# A nanobody against a Streptomyces tetratricopeptide repeat protein

The target is a tetratricopeptide repeat protein from Streptomyces, or possibly one domain of it. The binding site is a largely helical surface toward its C-terminal end.

Target sequence: MIHAKLGDLTAAEEHLHLALDIHGLDRKRTRAIVLADLGHVQLKRGNSETALATWREFLDCADGVQSVRINDGLTNIAARVTSMPDSRAAAELGERIAARA

Starting nanobody: QVQLVESGGGLVQPGGSLRLSCAASGITISVAWLGWYRQAPGKQRELVARSYTSGRTRYADSVKGRFTISRDNDKSTVYLQMNSLKPEDTAVYYCNIFNGDLDKGRLFFSWGQGTQVTVSS

Predicted structure:
Amino acid sequence: MIHAKLGDLTAAEEHLHLALDIHGLDRKRTRAIVLADLGHVQLKRGNSETALATWREFLDCADGVQSVRINDGLTNIAARVTSMPDSRAAAELGERIAARA
Amino acid sequence: QVQLVESGGGLVQPGGSLRLSCAASGITISVAWLGWYRQAPGKQRELVARSYTSGRTRYADSVKGRFTISRDNDKSTVYLQMNSLKPEDTAVYYCNIFNGDLDKGRLFFSWGQGTQVTVSS
């Protein structure tokens, strides 16, 4: 779901933070999609710990929400988490994704 | 297309051992998280063991010290060695692959058909 160019990651992150401000708690599906995208941008910027924290928030926000876009987000996050260097945070996030499936 | 085929289940007495095998096709298991789950009648499916790509493993508390997950990447096979079996281990055991193969459009989560393990006198 990320449309930002790789070379403009700072602007992409700023836009995603603004989207989170607009799509607060009353739009759980939209907020979750933004969080998934934000985590991918943070990872591309080299901020893997921040990305994992953002994706934990994605999972909290997506709890109980059924949508194709949420499932796409889960698939993309799973691919990144399983390819990351082994860490407790990545393993725990991946296990939360696996438990939801 | 991904296919997972479990084998090695059966009837065994308490204290016995079984070795489950899961043959995977249509996917490269060396880059995947592999797992064994089980489901007893009337219960939710639960994670028994996980093998991470790093070589680390994780076990449910109820099976630690008794079960061992292993993999043979060259044979595309994952194993579960089950020792000191108890009646509480009776369940259908499922092999599982967890990873998104985005290049091939695969699901991030694939299941086998299951193999029955029954621990009874």

All structures and binding effects here are computed, not measured, and may be mistaken. Residues are numbered sequentially along each chain, not by an antibody scheme. Each mutant carries one or more swaps in the binder and is compared with the reference, the best design up to that point.

## The binder's CDR1 and CDR3

The first mutant combines V31T and G100A. V31, in CDR1, has no steady contact with the target, while G100, in CDR3, grazes the target's A79. Introduce both swaps and the prediction is a decline in binding. No reliable pose emerges, so the contacts offer no explanation.

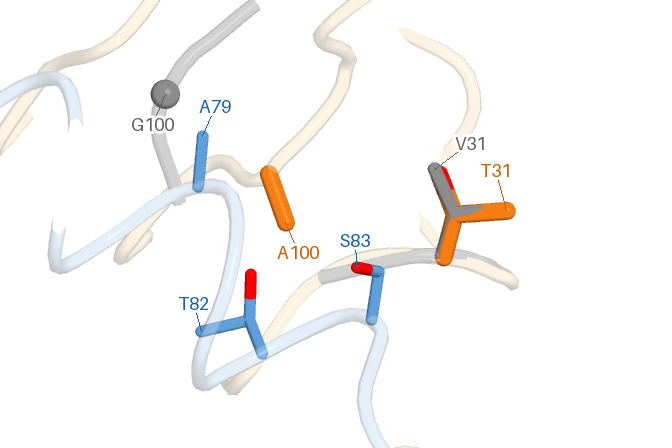
G100A and V31T, laid onto the reference pose near target A79, T82 and S83, with old side chains gray, new ones orange and target residues blue. Here and below, any dashes link polar atoms that lie close in one sampled model; a bond that most other predictions lack is treated as absent in the text.

G100A alone adds a methyl group where glycine brushes target A79. Its predicted effect on binding is unfavorable, even though the alanine packs against target A78 and A79. Glycine permits backbone angles that other residues resist, and that freedom may be worth more here than extra packing.

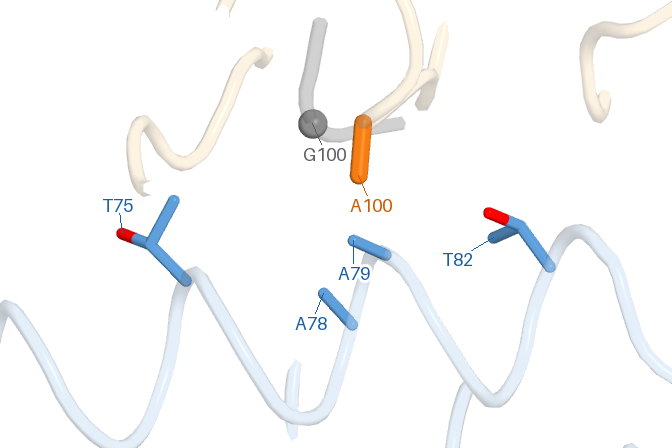
G100A with target T75, A78, A79 and T82.

## Around the target's E95 and A98

R50N replaces a CDR2 arginine that forms a salt bridge with target E95. This mutant is predicted to be a far worse binder than the reference, and it has no dependable pose. Asparagine is shorter and neutral, so loss of the charge pair is the likely cause.

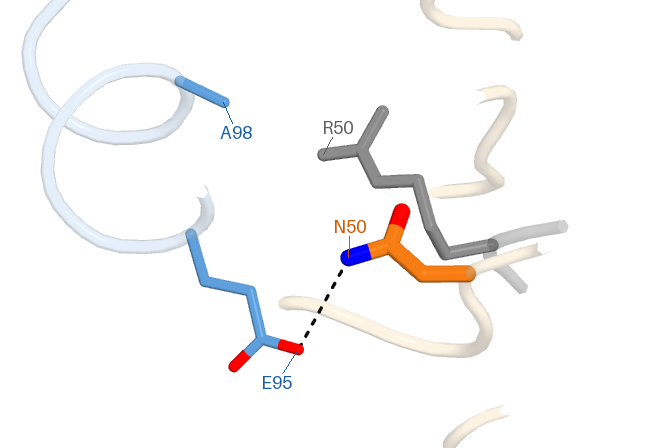
R50N with target E95 and A98.

The next mutant combines R50M, F98Y and L102P. Besides the R50 salt bridge, these swaps affect F98, which lies against target A78, T82, G94, I97 and A98, and L102, which rests on target A79. Put simply, the modelled binder sticks much less tightly. Its placement is uncertain. Methionine cannot form the salt bridge either, but the other swaps may share the blame.

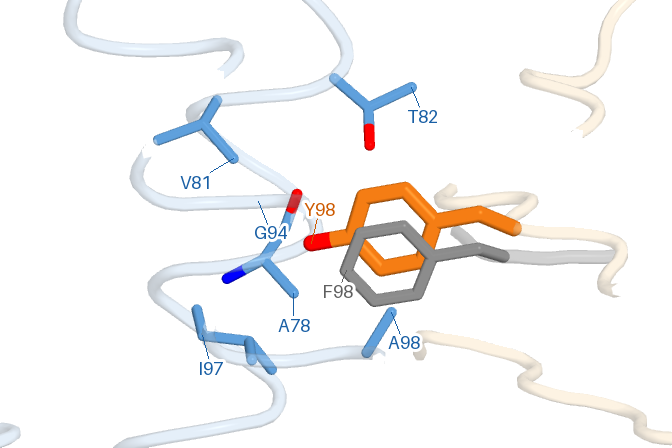
F98Y with target A78, V81, T82, G94, I97 and A98.

Y52W, N99M and F109I come together. Y52 packs on target A91 and hydrogen-bonds to E95, N99 hydrogen-bonds to target T82, and F109 covers target A98 and A101. Should these swaps be made, recognition is expected to deteriorate sharply. No convincing pose is found. Losing the tyrosine hydroxyl may matter, though its effect cannot be separated from the rest.

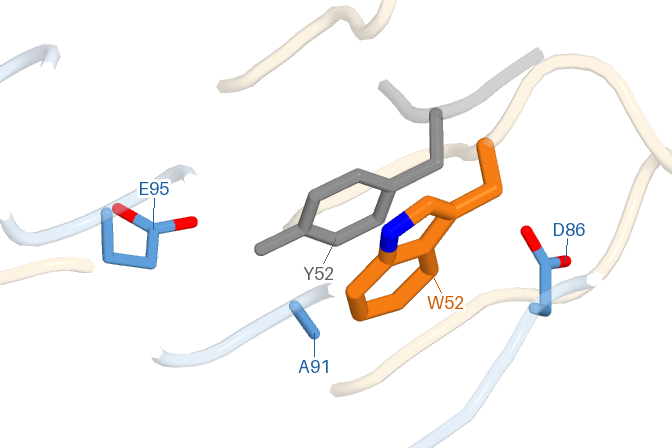
Y52W with target D86, A91 and E95.

## CDR3 along the target's helices

N99K, G100N and F109L alter the binder's contacts with target T82, A79 and the A98/A101 patch, respectively. They yield a binder predicted to grip much less firmly than the reference, with no settled pose. The result fits a need for glycine at position 100 without isolating it.

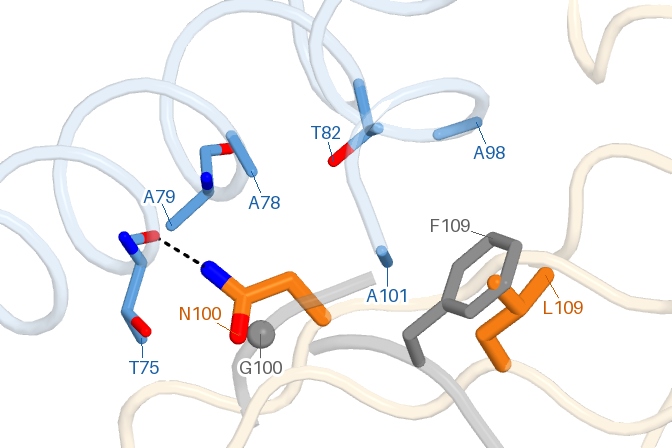
G100N and F109L with target T75, A78, A79, T82, A98 and A101.

N99G and L102V shrink the side chains that hydrogen-bond to target T82 and pack on target A79. Introduce this pair and what you get is a predicted improvement in binding. G99 only skims T82, and V102 has no steady contact, so the contacts do not explain the gain. A more flexible loop may settle more easily, but neither swap is tested alone. Both carry forward into the new reference.

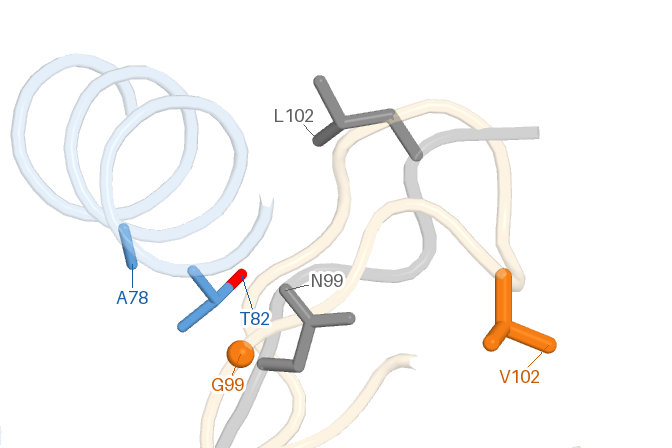
L102V and N99G near target A78 and T82, with the old binder laid onto the new pose.

L107P replaces a leucine that rests on target T75. The computed effect is favorable. Proline makes no steady contact itself, but the binder's neighboring F108 now packs against target L74, T75 and A78. Proline restricts the backbone and may thereby present the aromatic ring to this largely nonpolar patch. L107P joins the reference.

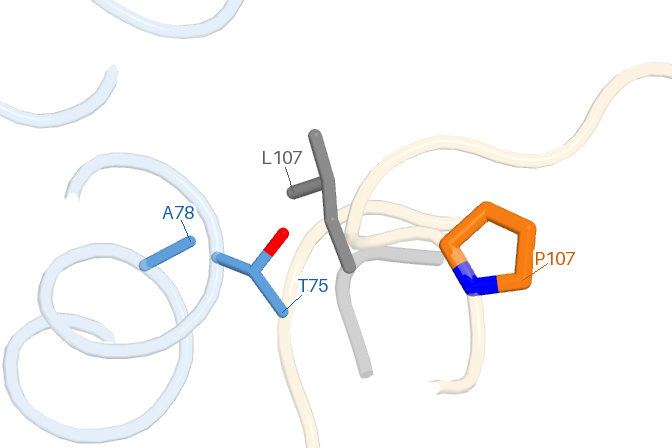
L107P with target T75 and A78.

The next mutant carries Y52E, G100L and F109M. In the current reference, Y52 still meets target A91 and E95, F109 still covers target A98 and A101, and the G100 backbone hydrogen-bonds to target T82. This mutant is modelled as a far worse binder, and it cannot be placed reliably. Glutamate may repel E95, and leucine may distort the loop beside T82.

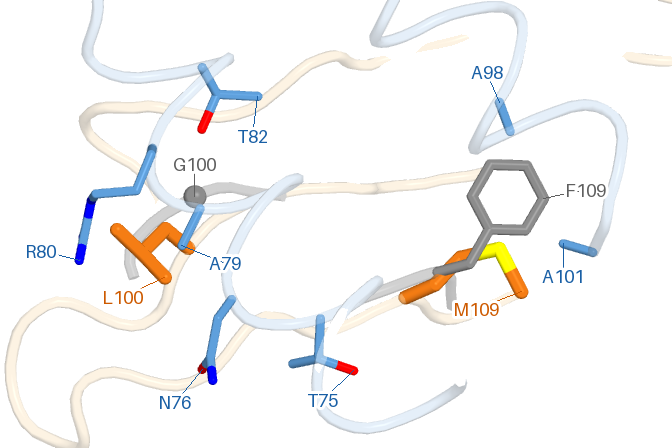
F109M and G100L, laid onto the reference pose near target T75, N76, A79, R80, T82, A98 and A101.

## Where CDR2 and CDR3 meet the target

R56N, G99Y and F109V change the binder's salt bridge to target D86, its light touch on target A78, A79 and T82, and its packing on target A98 and A101. Put simply, the binder is expected to stick much less tightly. N56 makes a hydrogen bond to D86 in place of the salt bridge, Y99 just reaches T82, and V109 retains only A101. The binder's G100 also loses its bond to T82, and V102 loses the packing on A79 that it has in this reference. Weaker charge pairing and a displaced CDR3 could both contribute.

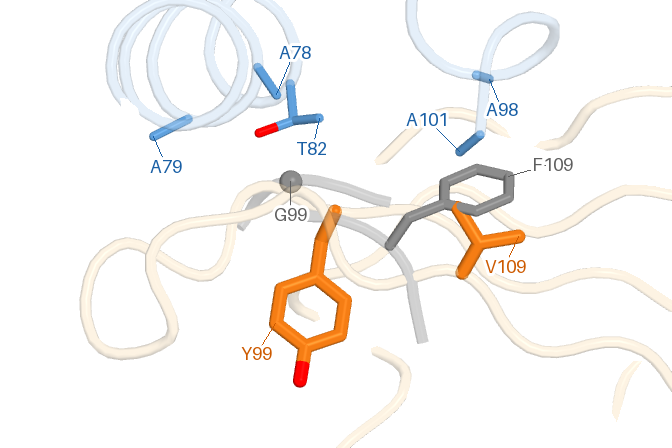
F109V and G99Y with target A78, A79, T82, A98 and A101.

R58K and G99S affect residues with only glancing contacts, R58 with target E95 and G99 with target A78, A79 and T82. Should both be made, predicted recognition deteriorates greatly. Neither new residue touches the target steadily, and the binder's T53 loses a hydrogen bond to the T82 backbone. Even a small side chain at position 99 may disturb the fit, although R58K could also be responsible.

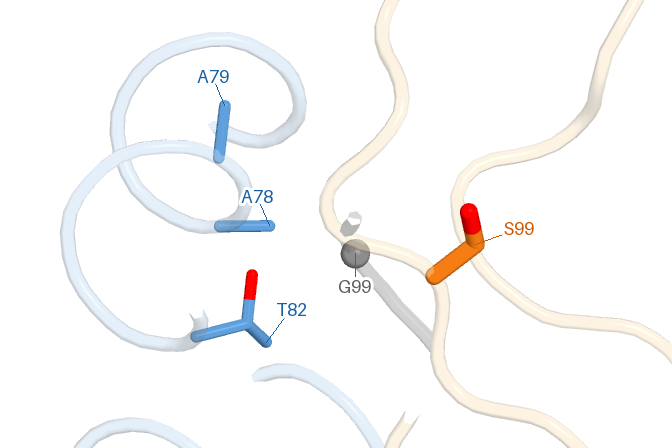
G99S with target A78, A79 and T82.

R58S, G105N and F109N follow. R58 grazes target E95, G105 has no steady partner, and F109 packs on target A98 and A101. The swaps yield a binder computed to grip more firmly than the reference. S58 and N105 make no steady contact, while N109 hydrogen-bonds to the A98 backbone and the binder's W33 gains packing on target E95. An amide may suit backbone exposed near the helix end, though no single swap can take the credit. All three are kept.

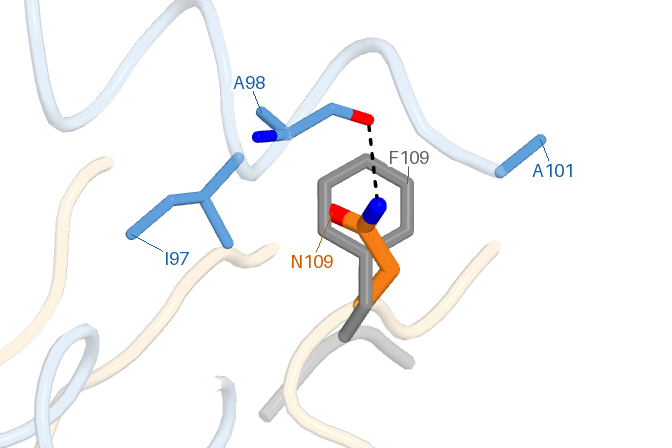
F109N with target I97, A98 and A101.

## Around the target's T75 and T82

Y52P, V102L and K104R are made together. Y52 engages target A91 and E95, V102 now packs on target T75 and A79, and K104 brushes target D72 and T75. Introduce these swaps and the prediction is a steep decline in binding. No trustworthy pose remains. Proline removes the tyrosine's ring and hydroxyl and could bend CDR2, but the other swaps are not cleared.

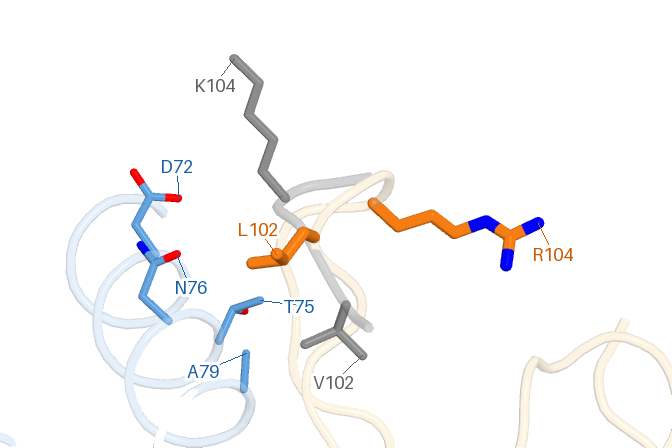
V102L and K104R with target D72, T75, N76 and A79.

F108Y adds a hydroxyl to the ring lying against target L74, T75, A78 and I97. It has essentially no predicted effect. Tyrosine keeps L74, T75 and I97 but loses A78, which suggests that either ring can serve. The reference retains F108.

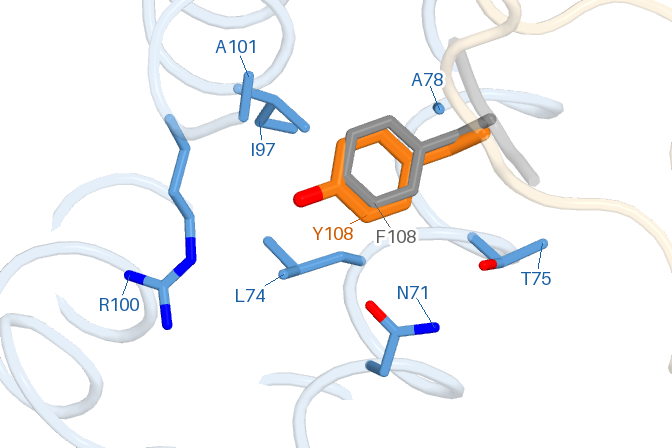
F108Y with target N71, L74, T75, A78, I97, R100 and A101.

G100A is now made in a reference whose G100 backbone hydrogen-bonds to target T82. This mutant is predicted to be a far worse binder, with no reliable pose. The penalty is larger than in the starting design, perhaps because the loop now depends on a conformation that favors glycine.

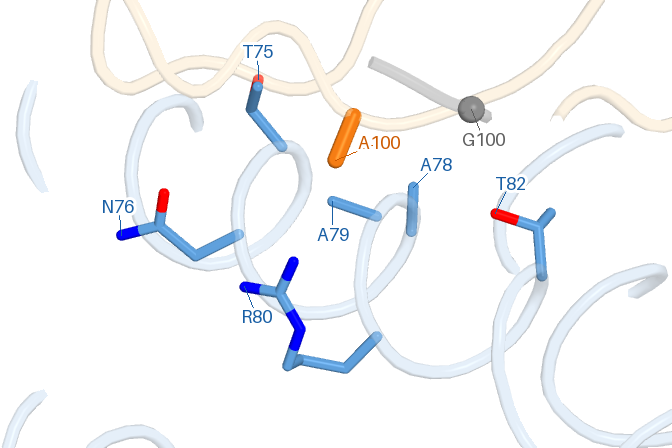
G100A, laid onto the reference pose near target T75, N76, A78, A79, R80 and T82.

Another mutant pairs A32G, at a CDR1 position without steady contact, with G100A at that same T82 bond. Put simply, the modelled binder sticks much less tightly. G32 makes no steady contact either. A100 packs on target A79 and P107 gains target T75, but the T82 bond disappears, V102 leaves T75 and A79, and Y52 leaves target A91. A32G evidently does not offset the cost of alanine.

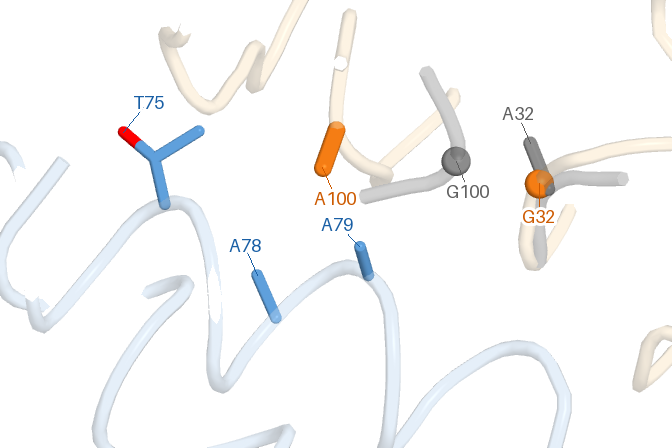
G100A and A32G near target T75, A78 and A79, with the old binder laid onto the new pose.

## The resulting design

The best design carries R58S, N99G, L102V, G105N, L107P and F109N. It is predicted to bind far better than the starting nanobody, and its interface is modelled with confidence.

Final sequence: QVQLVESGGGLVQPGGSLRLSCAASGITISVAWLGWYRQAPGKQRELVARSYTSGRTSYADSVKGRFTISRDNDKSTVYLQMNSLKPEDTAVYYCNIFGGDVDKNRPFNSWGQGTQVTVSS

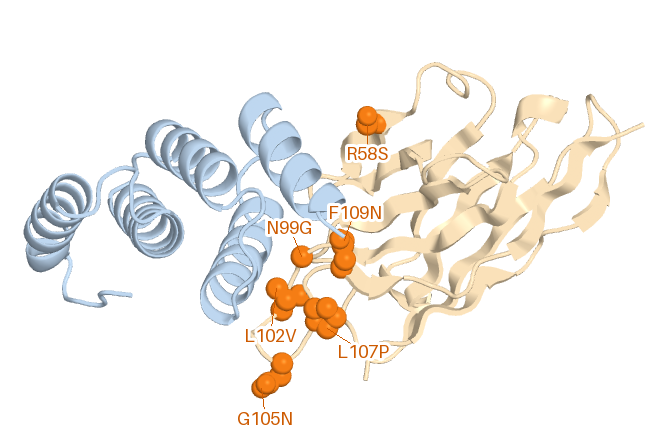
The final complex, with the target pale blue, the binder pale orange and side chains that differ from the start as orange spheres.

## What this target wants

The predictions favor aromatic rings on the target's helices. The binder's W33 covers V81, T82, A91, G94 and E95, and its F98 covers A78, T82, G94, I97 and A98, though neither is tested alone. Phenylalanine or tyrosine at binder position 108 suits the patch around target L74, T75 and I97, apparently helped by P107.

Polar partners surround this packing. Target E95 pairs with the binder's R50 and Y52, and target D86 with S54 and R56, with the clearest evidence for the positive charge at position 50. Binder T53 and N109 hydrogen-bond to the target backbone at T82 and A98.

In CDR3, the predictions favor glycine at position 100 and, less certainly, glycine at 99 and valine at 102. They disfavor neutralizing R50 or adding a side chain at 100, even one that makes new contacts, and every mutant that replaces Y52 fares badly, although always alongside other swaps.